# Designing a minibinder for a single-stranded DNA-binding protein

The starting design is a helical minibinder of 89 residues that lies across strands and loops of its target, the single-stranded DNA-binding protein from Methylomonas.

Target sequence: MHVVIEKDELIKDQITSRKNGQVFYVAEQPALMFVDHSEYPFHFKLRLAFEDSQQARDSVGPVAKGKYMLADSAFAVSRFGELALQITPKHLKPYSVSSAVNIPRSSAA

Starting design: SREEVKERIRELAQRIKEIAQSPSISVEEYNEAYDIVEEILDIAVANGLISKEEAEDFDVDGLLIQALFQNDPDAFREILRLVKEILDS

Co-folded model of the target and the binder:
Amino acid sequence: MHVVIEKDELIKDQITSRKNGQVFYVAEQPALMFVDHSEYPFHFKLRLAFEDSQQARDSVGPVAKGKYMLADSAFAVSRFGELALQITPKHLKPYSVSSAVNIPRSSAA
Amino acid sequence: SREEVKERIRELAQRIKEIAQSPSISVEEYNEAYDIVEEILDIAVANGLISKEEAEDFDVDGLLIQALFQNDPDAFREILRLVKEILDS
Repeated sequence: MHVVIEKDELIKDQITSRKNGQVFYVAEQPALMFVDHSEYPFHFKLRLAFEDSQQARDSVGPVAKGKYMLADSAFAVSRFGELALQITPKHLKPYSVSSAVNIPRSSAA
Repeated sequence: SREEVKERIRELAQRIKEIAQSPSISVEEYNEAYDIVEEILDIAVANGLISKEEAEDFDVDGLLIQALFQNDPDAFREILRLVKEILDS
């Protein structure tokens, strides 16, 4: 399982509470999740910010383009006792691959 | 029929549970959850499962913001409690 960021573009949006008019400022970034045995990625929005001020939201920058693995802290037990996955920028680590040696497929004969 | 209405509400509630399991709740997913809860309330009022006053007192956006963006499990349980009351009516 790994995450790919293809664009350093942010989507800025807001949510306004109808009850009291309070505004929450959101920054999101398109992301792809690749899981084992699936040839097609899952598209999702990585939430970068959820703030009660526009200035706080605007201070958040995008995650750099690249390939990432999940930190172990992305897996947690919910308050209902269920295993849950949470993906925020702090849960993304640069993808780490073991050095792979190209071994020719030759018979030992 | 009343059973068909309740089955529709169960389907809508299941979608809310699926959204709540998203690893990163988006504004689009929030807007979908908002629309779903509003549809549940509209259907329930139209079919006499709850009163209009009870539906109007329910703080849809406040509870959804608390549940989905602020990780407040009591807010999510309150949404599910309302759905259960409607289904048990």

In a binder loop, P23 rests on target L85 and I87, while S24 hydrogen-bonds to the backbone of target K45 and R47. Binder Y34, D59 and D61 meet the target stretch from S17 to K19. Binder I65 and F69 lie against target F50, and binder R77 against target F80.

All structures and binding outcomes here are computed predictions, not laboratory measurements.

## Mutant 1

Problem: What do Q21S and S24N do to the starting design?

Solution: They are predicted to impair binding. Binder position 21 has no stable contact either way. N24 trades serine's hydrogen bond to the target R47 backbone for one to target I87, which loses its backbone bond to binder P23. The longer side chain may disturb the loop's fit.

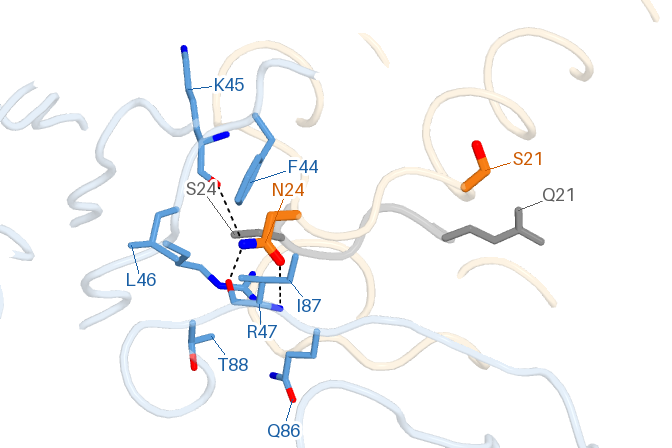
S24N and Q21S near target F44, K45, R47 and I87, with old side chains gray, new ones orange and target residues blue. Each close-up shows one of several predicted models, with close polar atoms joined by dashes; the text goes by what most predictions agree on, which may be fewer bonds.

## Mutant 2

Problem: How does E78A fare?

Solution: It ranks lower. Neither side chain holds a steady target contact. Binder F69 gains contact with target V26 and binder V27 stops packing against target E28, but these shifts offer no clear explanation.

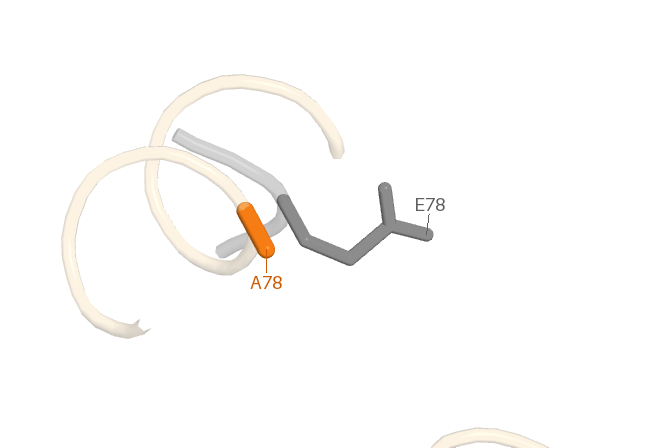
E78A, with the old binder overlaid on the new pose and no target residue near enough to draw.

## Mutant 3

Problem: What follows from S26Q with R77L?

Solution: The mutant is predicted to bind far worse. The original residues lean on target K45 and F80, respectively. The mutant cannot be placed reliably, and either change could be responsible.

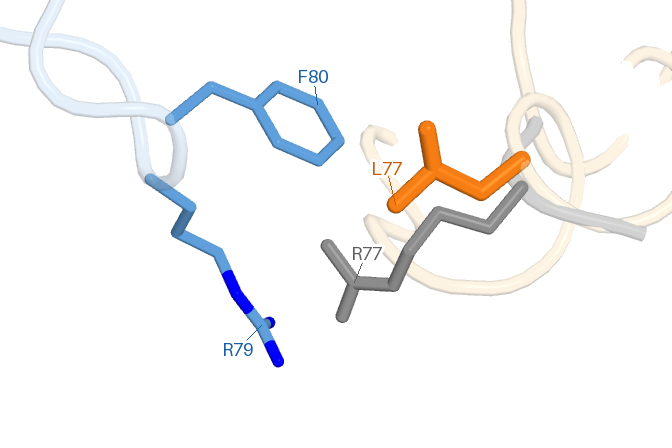
R77L overlaid on the earlier pose, beside target R79 and F80.

## Mutant 4

Problem: How does F69I affect binding?

Solution: It is predicted to impair binding greatly. Binder F69 lies against target F50, and with isoleucine no dependable arrangement emerges. The shorter, branched side chain may lack the necessary reach.

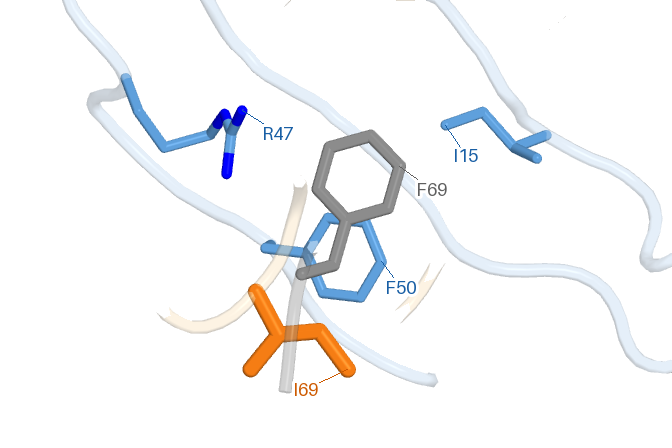
F69I near target I15, R47 and F50.

## Mutant 5

Problem: Where does P23L rank?

Solution: It ranks far lower. Proline nestles against target L85 and I87 and shares a backbone hydrogen bond with the latter. Leucine leaves the binding mode uncertain, suggesting that hydrophobicity alone is insufficient.

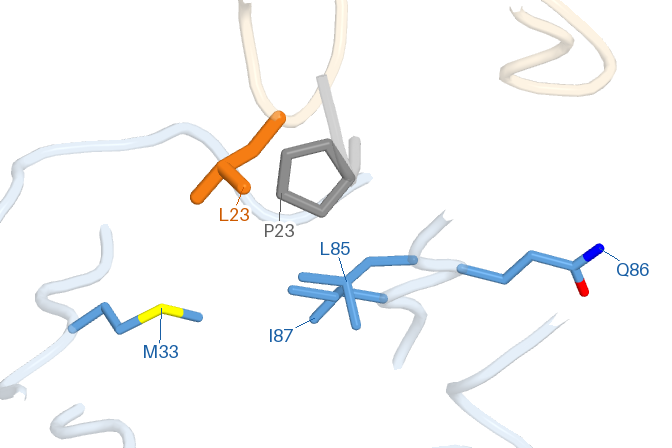
P23L near target M33, L85 and I87.

## Mutant 6

Problem: What happens with P23A?

Solution: This mutant is predicted to bind much worse, with no convincing placement. Since a small replacement fares like a larger one, proline's ring probably matters by shaping the loop against target I87.

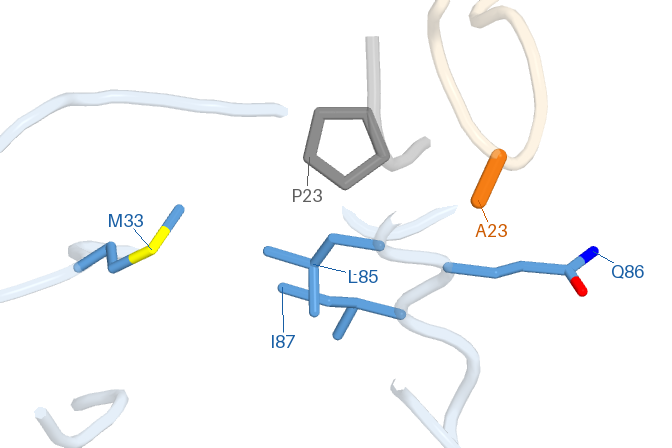
P23A overlaid on the earlier pose, near target M33, L85 and I87.

## Mutant 7

Problem: How do V37S and R77F fare together?

Solution: The pair ranks lower. Binder position 77 touches target F80 before and after, and position 37 has no steady target partner. The contacts leave the result unexplained, though serine may destabilize the binder's second helix.

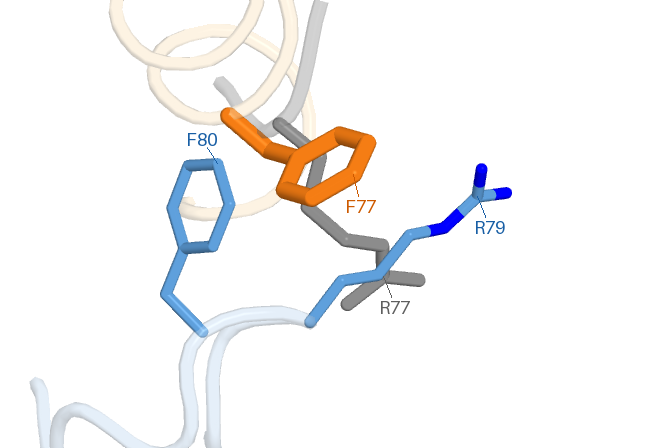
R77F near target R79 and F80, with the old binder overlaid on the new pose.

## Mutant 8

Problem: What is the effect of E28F with I65S?

Solution: They are predicted to impair binding severely. Binder E28 only grazes target K45, whereas binder I65 sits against target F24 and F50. The mutant has no reliable placement, plausibly because serine cannot cover those rings, though neither change is tested alone.

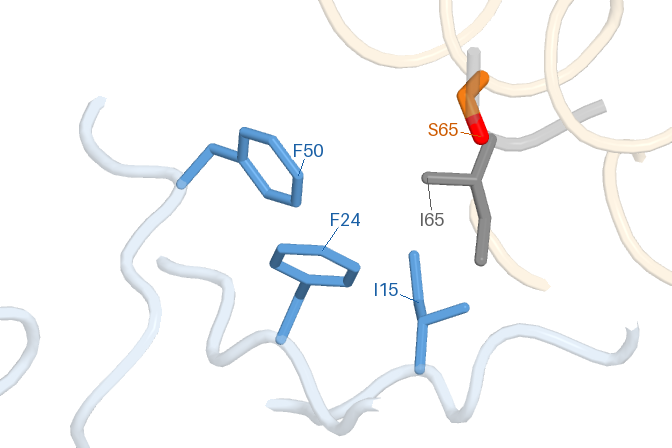
I65S near target I15, F24 and F50.

## Mutant 9

Problem: How does S24L with Y30W compare?

Solution: It is predicted to bind worse. Either ring at binder position 30 touches target I15. Leucine, lacking a hydroxyl, loses serine's hydrogen bonds to target K45 and R47, and binder P23 parts from target I87. The loosened loop is a likely cause.

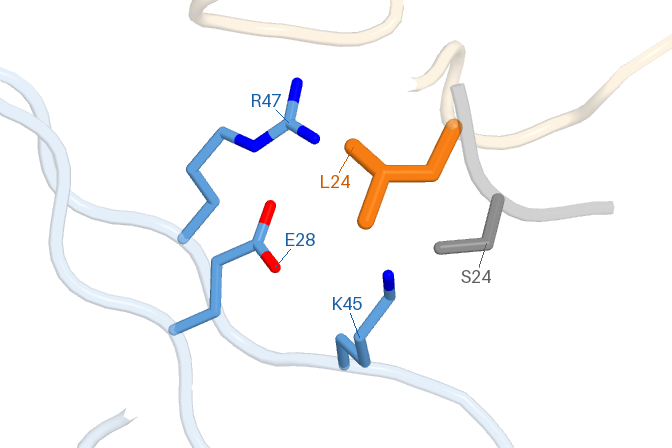
S24L near target E28, K45 and R47, with the old binder overlaid on the new pose.

## Mutant 10

Problem: What does P73K do?

Solution: It is predicted to improve binding and enters the working design. Proline has no steady contact, and lysine merely brushes target L85. Binder E28 gains a salt bridge to target K45, while binder I65 leaves target F50. The benefit may be indirect, with the fifth helix settling differently without proline.

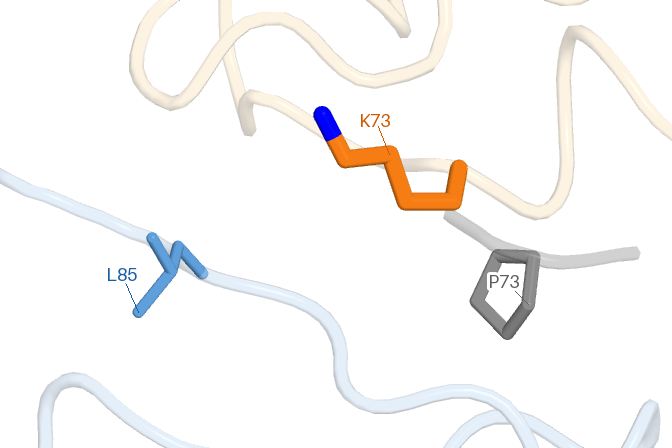
P73K beside target L85, with the old binder overlaid on the new pose.

## Mutant 11

Problem: Where does D61E with R81Q rank?

Solution: It ranks higher, and both changes are kept. Binder E61 retains hydrogen bonds to target S17 and the R18 backbone and adds packing against target K19. Binder position 81 has no stable contact either way, so glutamate's extra reach is the likelier cause. The salt bridge to target K45 disappears.

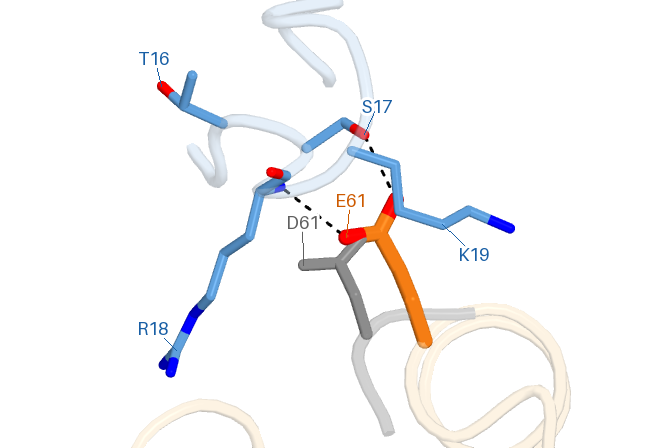
D61E near target S17, R18 and K19.

## Mutant 12

Problem: What comes of R77E with E78V?

Solution: The mutant ranks about the same and is not adopted. Binder E77 hydrogen-bonds to target S78, but a salt bridge with target E82 becomes a meeting of like charges. Binder position 78 goes from grazing target R79 to packing against target F80. Gains and losses may cancel.

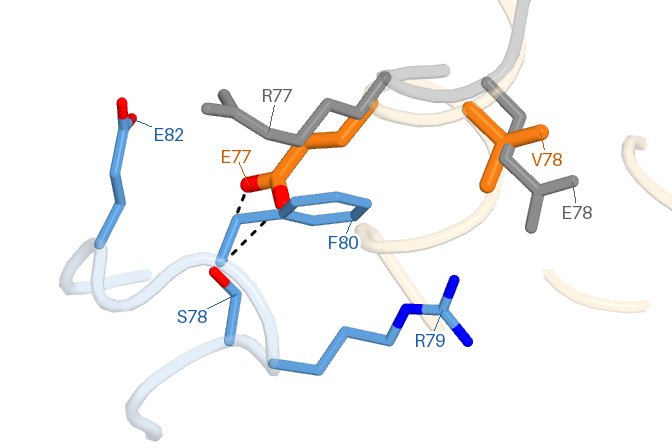
R77E and E78V near target S78, R79, F80 and E82.

## Mutant 13

Problem: How do P23Y and Q70Y affect the working design?

Solution: They are predicted to impair binding. Binder P23 now sits among target M33, F42, F44, L85 and I87. Tyrosine keeps only F44 and L85, hydrogen-bonding to the L85 backbone instead of I87, and probably fits this hydrophobic patch poorly. Binder position 70 loses a faint touch on target Q86.

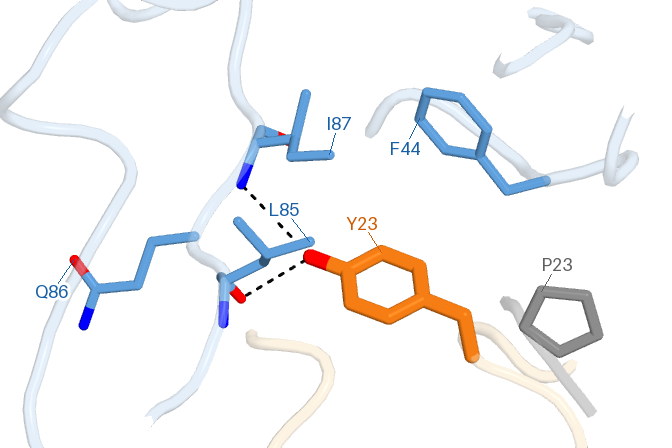
P23Y near target F44, L85 and I87, with the old binder overlaid on the new pose.

## Mutant 14

Problem: What happens with Y34F and E61D?

Solution: The mutant ranks far lower and cannot be placed with confidence. In the working design, Y34 lies along target R18 and E61 grips target S17 to K19. Earlier designs tolerate D61, so suspicion falls on losing tyrosine's hydroxyl, although the contacts show no role for it.

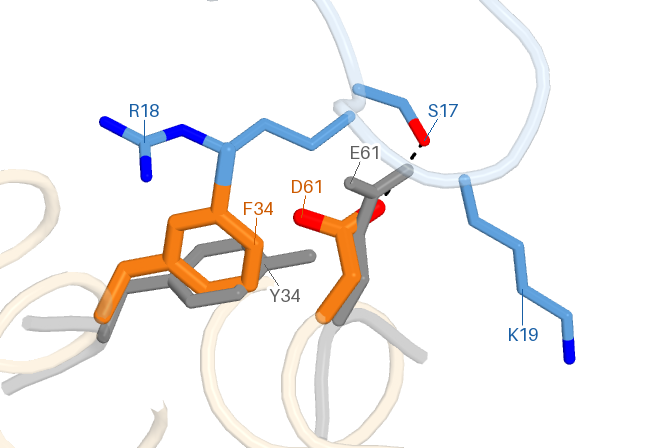
E61D and Y34F near target S17, R18 and K19.

## Mutant 15

Problem: How does Y34K with R77F fare?

Solution: It is predicted to bind worse. Lysine puts a positive charge where the ring meets target R18, and binder D35 loses its salt bridge to that arginine. Binder F77 exchanges a salt bridge with target E82 for broader packing. Repulsion at target R18 seems the likelier culprit.

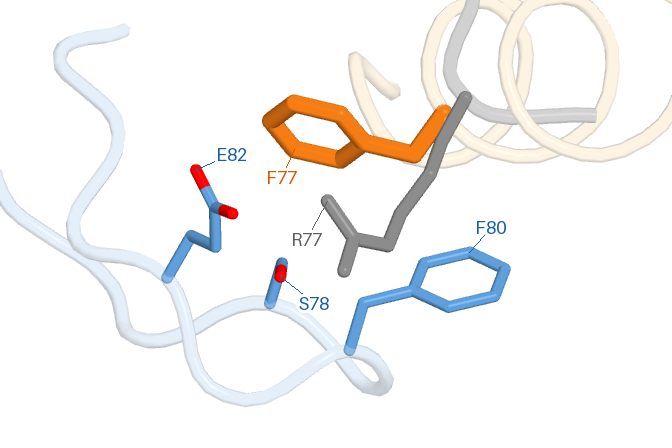
R77F near target S78, F80 and E82.

## Mutant 16

Problem: What do Y34L and E61K do together?

Solution: They are predicted to impair binding sharply, leaving no trustworthy arrangement. Both original residues engage target R18. Removing the ring and reversing a charge beside positive target R18 and K19 could each contribute.

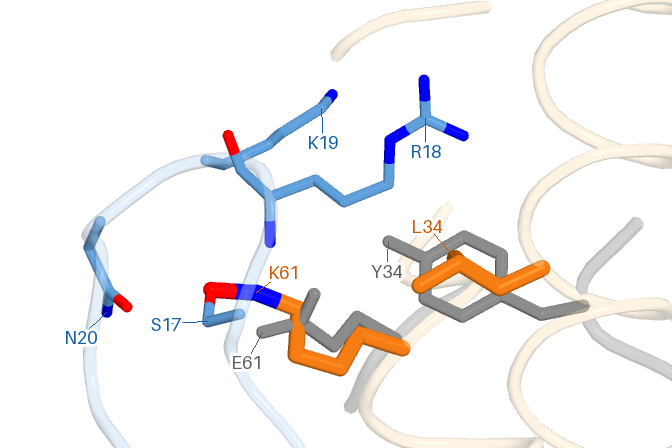
E61K and Y34L near target S17, R18, K19 and N20.

## Mutant 17

Problem: What results from F69R with R77F?

Solution: The mutant is predicted to bind better and becomes the working design. Binder R69 gives up a backbone hydrogen bond to target R47, but keeps target F50 and adds a salt bridge to target D52. Binder F77 loses its predecessor's salt bridge but spreads over target S78, F80, E82 and A84. Either change may supply the gain.

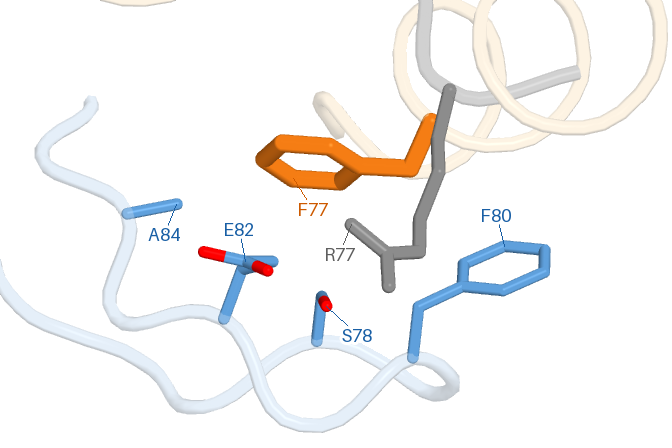
R77F near target S78, F80, E82 and A84.

## Mutant 18

Problem: Where does R69F with F77Q rank?

Solution: It ranks lower. Binder F69 regains the hydrogen bond to target R47 but cannot pair with target D52, and binder Q77 touches only target F80. Both the lost charge pair and the narrower packing may matter.

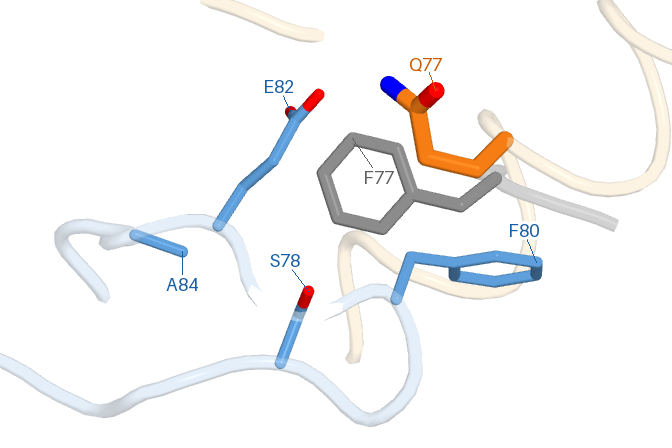
F77Q near target S78, F80, E82 and A84.

## What this target wants

The best design is mutant 17, which carries D61E, F69R, P73K, R77F and R81Q. It is predicted to bind far better than the start, with a confidently modelled interface.

Final design: SREEVKERIRELAQRIKEIAQSPSISVEEYNEAYDIVEEILDIAVANGLISKEEAEDFDVEGLLIQALRQNDKDAFFEILQLVKEILDS

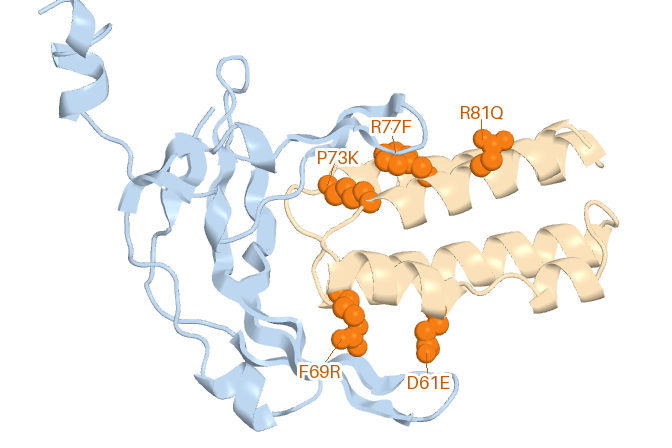
The final complex, with the target pale blue, the binder pale orange and side chains that differ from the start as orange spheres.

The predictions favor a binder loop with proline at 23, seated in the hydrophobic patch around target F44 and I87, and a small hydrogen-bonding serine at 24. Beside target R18 and K19, they favor tyrosine at 34 and glutamate at 61, amid other acidic side chains.

Around target F50, the preferred binder residues are hydrophobic I65 and a long side chain at 69, where arginine also reaches target D52. In the fifth helix, lysine ranks above proline at 73. Phenylalanine at 77 covers the surface around target F80, though it accompanies a gain only alongside F69R.

The predictions argue against replacing P23, enlarging S24, or putting serine at 65, isoleucine at 69, alanine at 78 or positive charge at 34 or 61. Many of these preferences come from paired changes and are less certain than those tested singly.